Student: The target is an exonuclease domain-containing protein from Anopheles christyi: MSQMSVQNLVWIDLEMTGLDVDEDRILEMACIITDSQLNIIAKGPNIIINEPDTVLDRMDSWCKDHHGKSGLIAAVKKSTYSLEQAEKDVLDFVKKYCPQRSCPMA

The starting antibody Fv, numbered sequentially along its heavy (H:) and light (L:) chains, is: VH: EVQLVESGGGLVQPGGSLRLSCAASGFLLFLRAIHWVRQAPGKGLEWVASIGTRSGRTSYADSVKGRFTISADTSKNTAYLQMNSLRAEDTAVYYCARVVKYPDSDTYAYDYWGQGTLVTVSS VL: DIQMTQSPSSLSASVGDRVTITCRASQSIGNYLAWYQQKPGKAPKLLIYSASSLQSGVPSRFSGSRSGTDFTLTISSLQPEDFATYYCQQMLRSYSPSTFGQGTKVEIK

Predicted structure:
């Protein structure tokens, strides 16, 4: 059994250029799968997404400082991943643990 | 690879209701905004409603406020348009469209559209 | 509300012609303008974003420009597959109202 179940939960964690979930851009995406009891079944890709300097420079001072100290800004500049590529990799991962229907997202 | 598929259109009498679905594949719906755009026969494109799928923020055209409700179920990767109190002037092909925010300009466009679903409101 | 006034409503042209379509915004919208092509029975297709940027896969004969609140779509040498209806569209935010121009039908002469 591949641990596939419709009761599995997909968890996606994002680091962004700010706190506006509708307008700010995604810099990092991580994915895990749990069962309904929150036991981790699989850890999926942790993808850092490239954004141009113009996007990074528009962040406020708190975000620049926080992401700079964590090393995220440097990793974003080095990355070759687009958001579209990251979505594809996450979808491919999720398909391994979810049946024909989408699992709930948390 | 990226695909949007509308469904739920049909013939309905004035005052009736329909729910349209926009099933997304090849991308994560909860990362994107979704819009509904309609086109009456022989007419131009008219924006109807918008949703930011994570915030739940919505906007509606004046012509549909109070009658239509846009929603999203991110667990099904699907957006919806609930249409109530339908009128003859709501007759149109209804498209759902994905919004992209371009990193080089911070501007927006609809980069993918569904094929459309026809809603006919007639006695 | 932001209104988009598109002109002309229709035009007739021959293959090889240079075609120009204009939109005017009722207020400043910066470069927050896109152009779409729609063929009968089909969904619209994105051509131009950010007033002048060519969407991937769109032929280079299409171009866009802006002067203040006036926007122009140009087809430098019209091809048979370009007979369609064209729409401009403004969108300032991902969840905000969007407005289309009335459309311009490009027909074979």
């Amino acid at each position: 059994m591949s641990q596939m179940s419709v009761q599995n939960l997909v968890w996606i964690d994002l680091e962004m250029t700010g706190l506006d979930v509708d307008e700010d851009r995604i810099l990092e995406m991580a994915c895990i799968i749990t069962d309904s009891q929150l036991n981790i079944i699989a850890k999926g890709p942790n993808i850092i997404i490239n954004e141009p300097d113009t996007v990074l420079d528009r962040m406020d001072s708190w975000c620049k400082d926080h992401h700079g100290k964590s090393g995220l800004i440097a990793a974003v500049k080095k990355s070759t991943y687009s958001l579209e590529q990251a979505e594809k990799d996450v979808l491919d991962f999720v398909k391994k643990y979810c049946p024909q229907r989408s699992c709930p997202m948390a | 690879e990226v695909q949007l598929v509308e469904s739920g259109g049909g013939l309905v009498q004035p005052g009736g209701s329909l729910r349209l679905s926009c099933a997304a594949s090849g991308f994560l719906l909860f990362l994107r905004a979704i819009h509904w755009v309609r086109q009456a026969p022989g007419k131009g494109l008219e924006w109807v409603a918008s949703i930011g799928t994570r915030s739940g923020r919505t906007s509606y055209a004046d012509s549909v406020k109070g009658r239509f409700t846009i929603s999203a179920d991110t667990s099904k990767n699907t957006a919806y348009l609930q249409m109530n109190s339908l009128r003859a002037e709501d007759t149109a092909v209804y498209y759902c469209a994905r919004v992209v925010k371009y990193p080089d300009s911070d501007t927006y466009a609809y980069d993918y559209w569904g094929q459309g679903t026809l809603v006919t409101v007639s006695s | 509300d932001i209104q988009m006034t598109q002109s002309p409503s229709s035009l007739s042209a021959s293959v090889g012609d240079r075609v120009t379509i204009t939109c005017r915004a009722s207020q400043s919208i910066g470069n927050y303008l896109a152009w779409y092509q729609q063929k009968p029975g089909k969904a619209p297709k994105l051509l131009i974003y950010s007033a002048s940027s060519l969407q991937s896969g769109v032929p280079s004969r299409f171009s866009g420009s802006r002067s203040g609140t006036d926007f122009t779509l140009t087809i430098s040498s019209l091809q048979p597959e370009d007979f369609a209806t064209y729409y401009c569209q403004q969108m300032l935010r991902s969840y905000s109202p969007s407005t289309f121009g009335q459309g311009t039908k490009v027909e074979i002469k």

Tutor: Every structure and outcome here comes from a prediction of the interface, with nothing measured.

Student: What does H:R54V do?

Tutor: The modelled interaction gets weaker. The arginine, in CDR-H2, rests against target V21, and with valine the antibody cannot be placed reliably, so there are no new contacts to interpret. The starting design remains the running best.

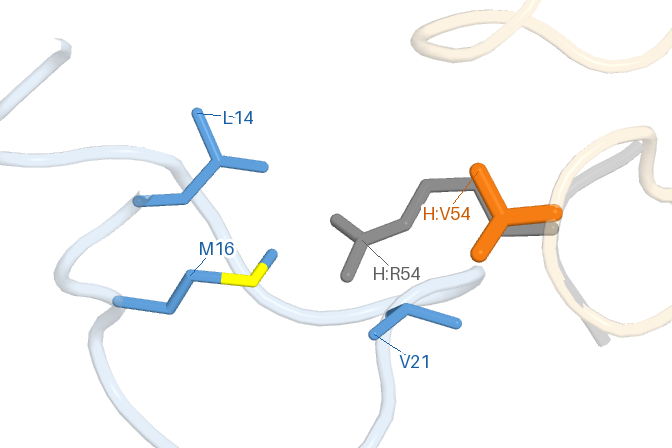
H:R54V is shown near target L14, M16 and V21, with the old side chain gray, the new one orange and target residues blue. Each close-up shows one of several predicted models, with close polar atoms joined by dashes; a bond that most other predictions lack is treated as absent in the text.

Student: What about H:F27Y+L:Y95L?

Tutor: This candidate is predicted to be neutral and is not kept. In CDR-H1, H:F27 only grazes target E87 and L91, while tyrosine settles against E87. In CDR-L3, leucine keeps L:Y95's contact with target D22 but loses E23. Nearby, L:R93 gains salt bridges to target D20 and E23, while H:L31 leaves target I26. The gains and losses may cancel.

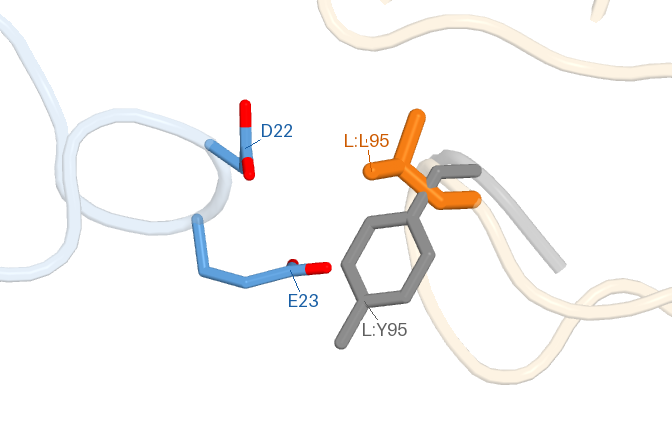
L:Y95L is shown beside target D22 and E23.

Student: How does H:L31Y+H:R32F fare?

Tutor: It is predicted to be deleterious, so both changes are dropped. In CDR-H1, H:L31 lies against target L14, I26 and E87, while H:R32 touches target L83 and forms salt bridges with E84 and E87. The candidate has no dependable placement. Two aromatic rings may crowd this patch, but neither can be blamed individually.

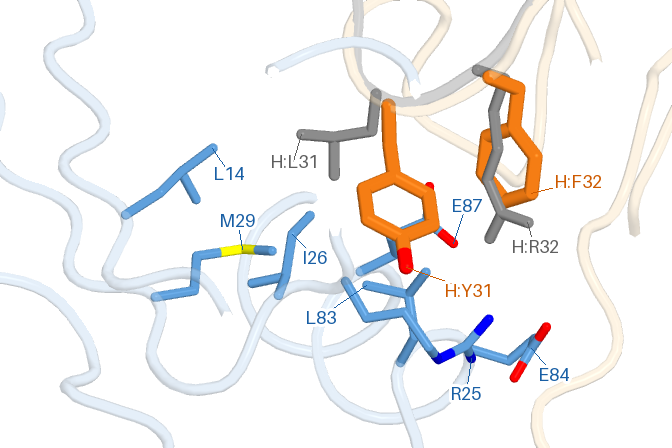
H:L31Y+H:R32F is laid onto the earlier design's pose, with target residues including L14, I26, E84 and E87.

Student: And H:R32Y+H:D106F?

Tutor: That pair is predicted to be damaging, and the starting design stands. It removes charged partners for target E84 and E87 and, through H:D106 in CDR-H3, for target R58. Uncharged rings cannot replace salt bridges, which may contribute, but the new arrangement is too uncertain to say.

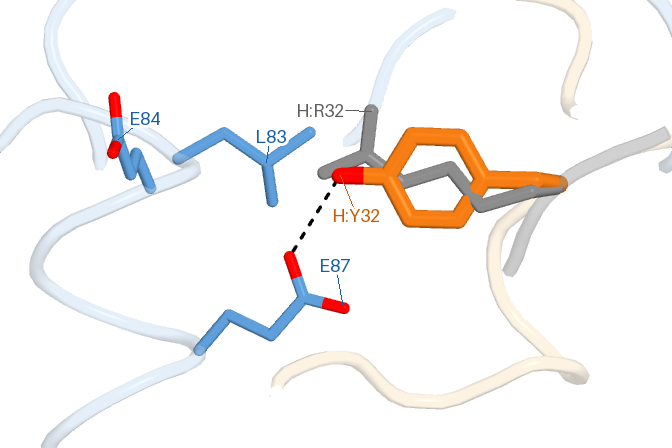
H:R32Y is shown with target L83, E84 and E87.

Student: What happens with H:R54S?

Tutor: Serine is predicted to be tolerated, with no gain to carry forward. It touches target V21 as arginine does, so the long, charged side chain seems dispensable here. Valine's poorer result may therefore reflect its branched, nonpolar shape.

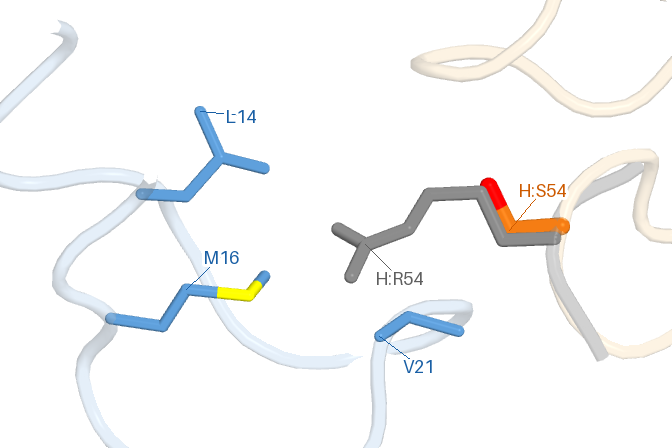
H:R54S is shown near target L14, M16 and V21.

Student: What comes of H:F27M+H:R32H?

Tutor: The modelled interaction gets stronger, making this the running best. Methionine, like phenylalanine, only brushes target E87 and L91. Histidine gives up arginine's salt bridges and its contact with target L83, and instead sits against E87 and hydrogen-bonds to it. H:F30 also reaches target L14 and L:R93 reaches target E23, while H:L31 loses target I26. A compact polar ring may suit H:32 better than the larger rings tried earlier, though neither change is isolated.

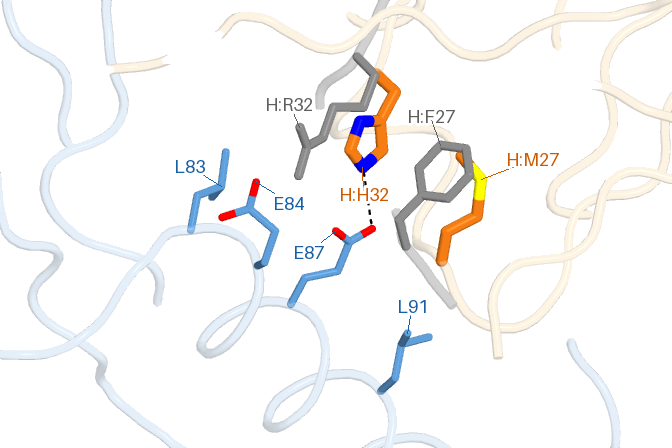
H:F27M+H:R32H is shown with target L83, E84, E87 and L91.

Student: How does H:F30Y+L:Y95R compare with that?

Tutor: The modelled interaction is about unchanged, so the running best stays. In CDR-H1, tyrosine keeps phenylalanine's contacts with target I12 and M105 but loses L14. Arginine at L:95 forms salt bridges with target D22 and E23, where tyrosine simply leans on them. Those matching charges bring no net advantage in this pairing.

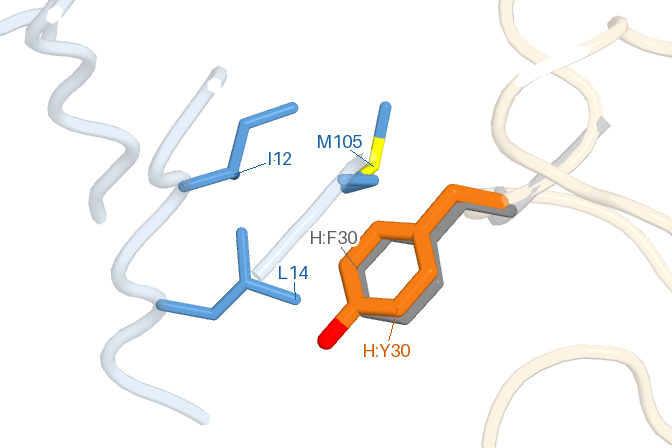
H:F30Y is shown with target I12, L14 and M105.

Student: What is the effect of L:S94N?

Tutor: It is predicted to be neutral and is left behind. This CDR-L3 serine hydrogen-bonds to target E23 through both its backbone and its side chain. Asparagine keeps the backbone bond and trades the other for one to the backbone of target D22, apparently an even exchange.

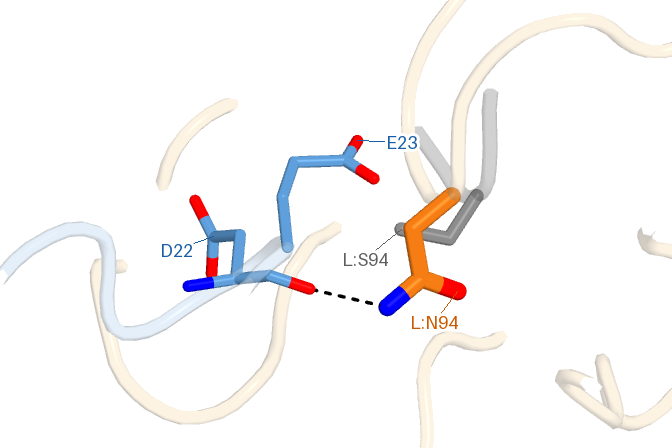
L:S94N is shown beside target D22 and E23.

Student: And H:Y108V?

Tutor: The change is predicted to be tolerated, though it is not adopted. The CDR-H3 tyrosine hydrogen-bonds to target E23, whereas valine makes no lasting contact. Meanwhile the backbone of H:S55 gains a hydrogen bond to target D22. Either that compensates or the tyrosine's bond contributes little.

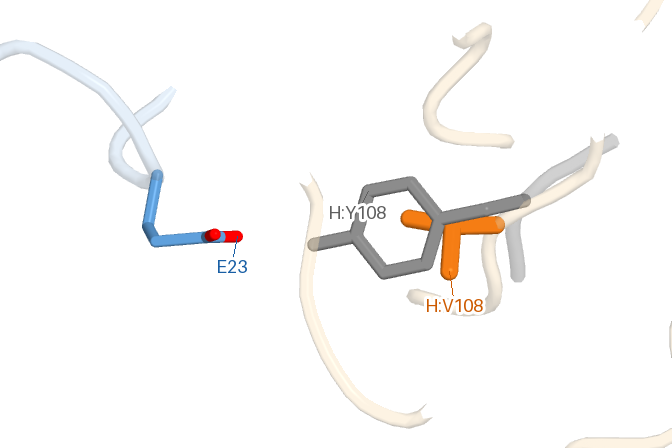
H:Y108V is shown with target E23.

Student: Where does H:D104N+L:Y95I lead?

Tutor: It is predicted to be beneficial, and both changes enter the running best. In CDR-H3, H:D104 has no consistent partner, but asparagine rests on target P52 and hydrogen-bonds to T54. Isoleucine at L:95 keeps the contact with target D22 and loses E23. The neutral amide, able to donate as well as accept hydrogen bonds, plausibly helps, but its share cannot be separated from isoleucine's.

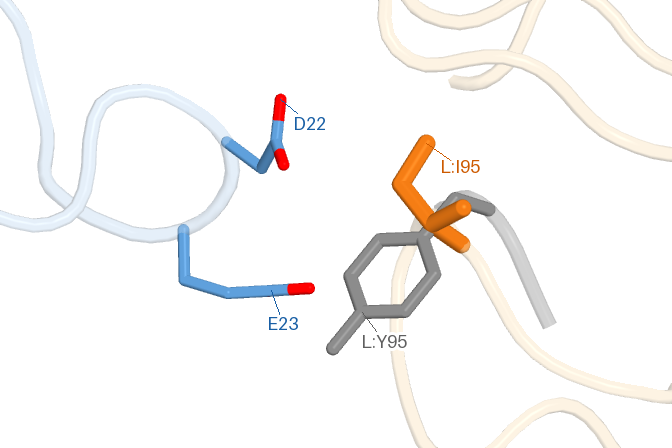
L:Y95I is shown beside target D22 and E23.

Student: What about H:F30V+H:T53Y?

Tutor: The modelled interaction gets weaker, and the pair is discarded. H:F30 spans the hydrophobic target residues I12, L14 and M105, while valine scarcely reaches I12. At H:53 in CDR-H2, neither residue engages the target steadily. Although H:R54 gains contact with target L14, lost hydrophobic packing is a likely cost, and an indirect effect of the tyrosine remains possible.

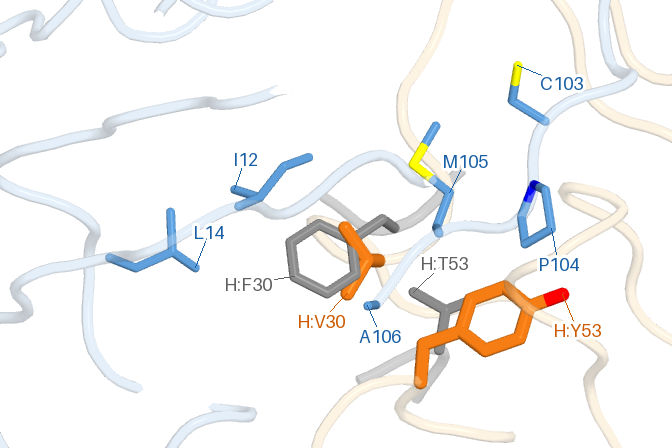
H:F30V+H:T53Y is shown with target residues including I12, L14 and M105.

Student: How does H:T53I+H:Y108D turn out?

Tutor: This candidate is predicted to be advantageous and becomes the running best. The contacts do not explain it well. Isoleucine, like threonine, has no steady partner, and aspartate replaces a hydrogen bond to target E23 with a nearby like charge, which should repel. Elsewhere H:R54 gains packing against target L14 and H:K101 against target E23, while H:N104 loses target P52. The benefit may come from small shifts in the loops.

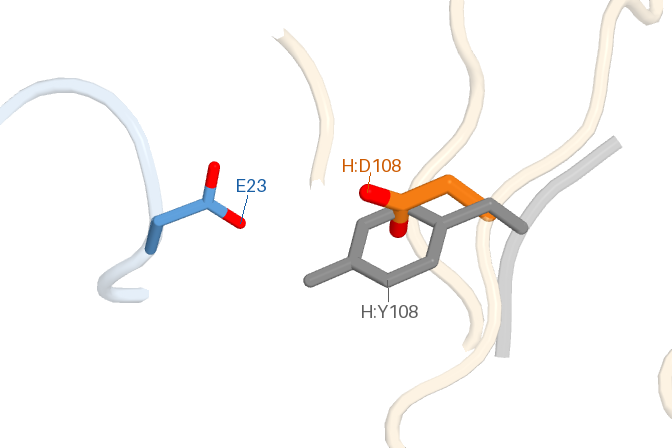
H:Y108D is shown with target E23.

Student: What does H:L28G+H:G52R do?

Tutor: The modelled interaction gets much weaker, so neither change is kept. H:L28 in CDR-H1 lies along a target helix at E87, V90 and L91, with its backbone hydrogen-bonded to E87. H:G52 in CDR-H2 just skims target D22. No trustworthy arrangement emerges for the candidate. Glycine may remove a hydrophobic anchor and loosen the loop, arginine may lack room, or both.

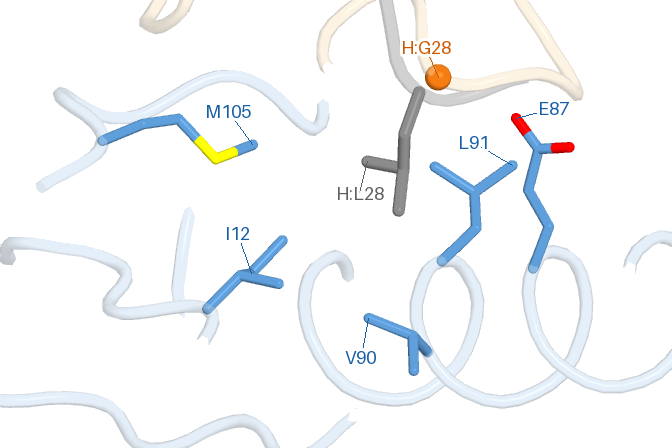
H:L28G is laid onto the earlier design's pose, with target I12, E87, V90, L91 and M105.

Student: And H:L28I?

Tutor: It is predicted to be neutral, so leucine stays. Isoleucine preserves the backbone bond to target E87 and the packing along the helix, and it also reaches target M105. A hydrophobic side chain of the same size appears to do the same job.

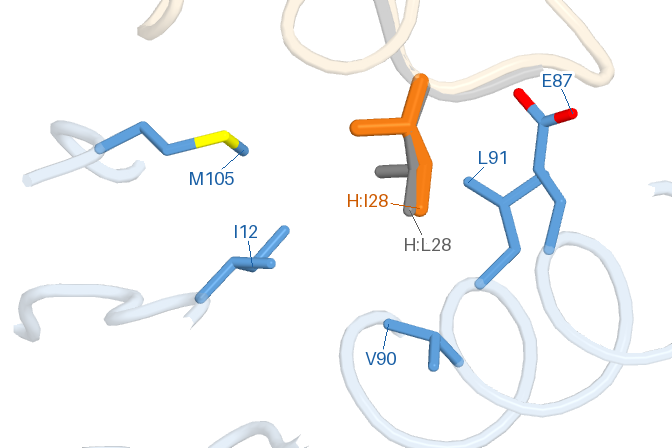
H:L28I is shown with target I12, E87, V90, L91 and M105.

Student: What follows from H:K101W+H:D106T?

Tutor: Together they are predicted to be deleterious, leaving the running best as it is. H:K101 in CDR-H3 forms a salt bridge with target E23 and uses its backbone to hydrogen-bond to target R25. Tryptophan loses both and lies against target R25 and L83, while H:P103 loses its contact with R25. At H:106, aspartate and threonine alike only graze target R58 here. That suggests, without isolating it, that losing lysine's polar contacts is the main cost.

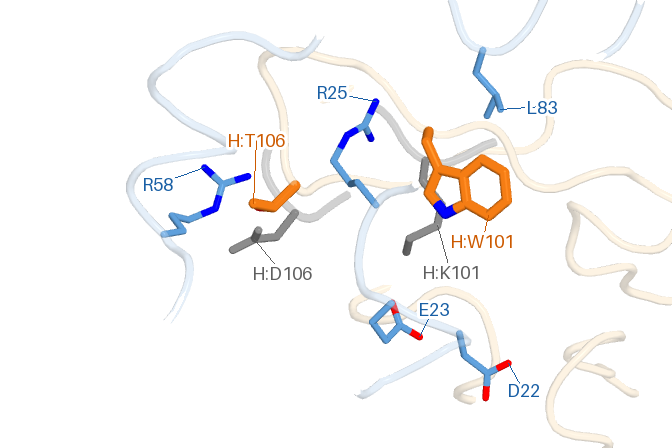
H:K101W+H:D106T is shown with target D22, E23, R25, R58 and L83.

Student: What happens with H:D108P?

Tutor: The modelled interaction gets stronger, and proline joins the running best. It makes no steady target contact, but it removes the negative charge beside target E23. The backbones of H:P103 and H:N104 gain hydrogen bonds to target R58, and that of L:I95 gains one to target E23. H:K101 loses its packing against E23, and L:S94 loses a bond to the backbone of target D22. Relief of repulsion may help, as may proline's stiffening of CDR-H3.

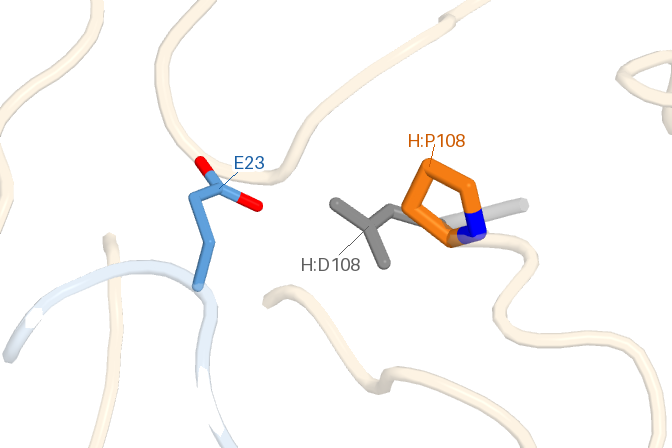
H:D108P is shown with target E23.

Student: How does H:D106V+L:S94N fare?

Tutor: It is predicted to be damaging and is set aside. In the running best, H:D106 both touches target R58 and forms a salt bridge with it, and valine keeps only the touch. Asparagine again swaps a side-chain bond to target E23 for one to the backbone of D22. Hydrogen bonds from H:P103 to target R58 and H:N104 to target T54 also vanish, as does H:L28's packing against target E87. Since L:S94N alone is neutral in an earlier background, the lost charge is the likelier cause.

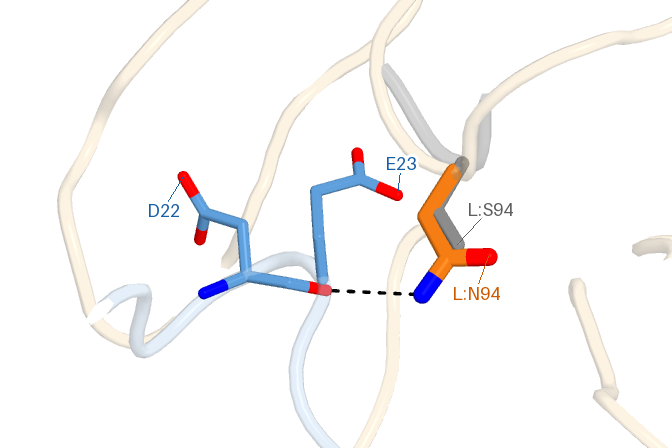
L:S94N is shown with target D22 and E23.

Student: Which design is best overall?

Tutor: The one carrying H:F27M+H:R32H+H:T53I+H:D104N+H:Y108P+L:Y95I. Its modelled interaction is much stronger than the starting design's, though the predicted interface is only moderately confident.

Its sequence is: VH: EVQLVESGGGLVQPGGSLRLSCAASGMLLFLHAIHWVRQAPGKGLEWVASIGIRSGRTSYADSVKGRFTISADTSKNTAYLQMNSLRAEDTAVYYCARVVKYPNSDTPAYDYWGQGTLVTVSS VL: DIQMTQSPSSLSASVGDRVTITCRASQSIGNYLAWYQQKPGKAPKLLIYSASSLQSGVPSRFSGSRSGTDFTLTISSLQPEDFATYYCQQMLRSISPSTFGQGTKVEIK

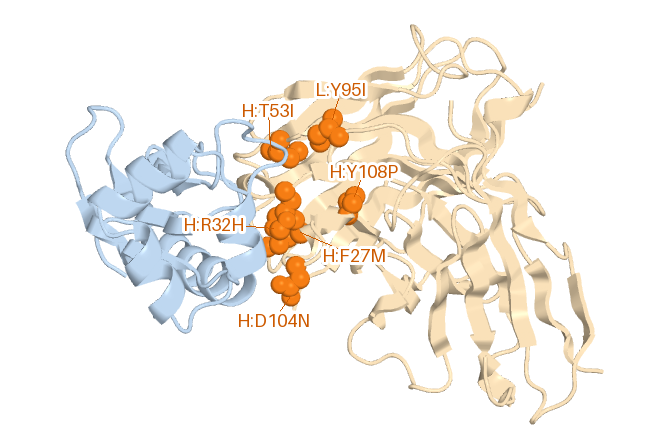
The whole final complex is shown with the target pale blue, the binder pale orange and side chains that differ from the start as orange spheres.

Student: What does this target want from a binder?

Tutor: The predictions favor a hydrophobic CDR-H1: leucine or isoleucine at H:28 against target V90 and L91, an aromatic ring at H:30 over target I12 and M105, and leucine at H:31 by target L14 and M29. Beside them, histidine at H:32 offers target E87 a hydrogen bond.

They also favor positive and polar partners for the target's acidic loop at D20, D22 and E23, supplied by H:R57, H:K101, L:R93, H:S55 and L:S94. In CDR-H3, asparagine at H:104 meets target T54, aspartate at H:106 pairs with target R58, and proline is preferred to aspartate at H:108. L:95 appears to accept varied side chains.

The predictions disfavor valine at H:54. On the less direct evidence of paired changes, they also argue against shrinking H:28 or H:30, putting arginine at H:52, placing large aromatic rings at H:31, H:32 or H:101, and removing the negative charge at H:106.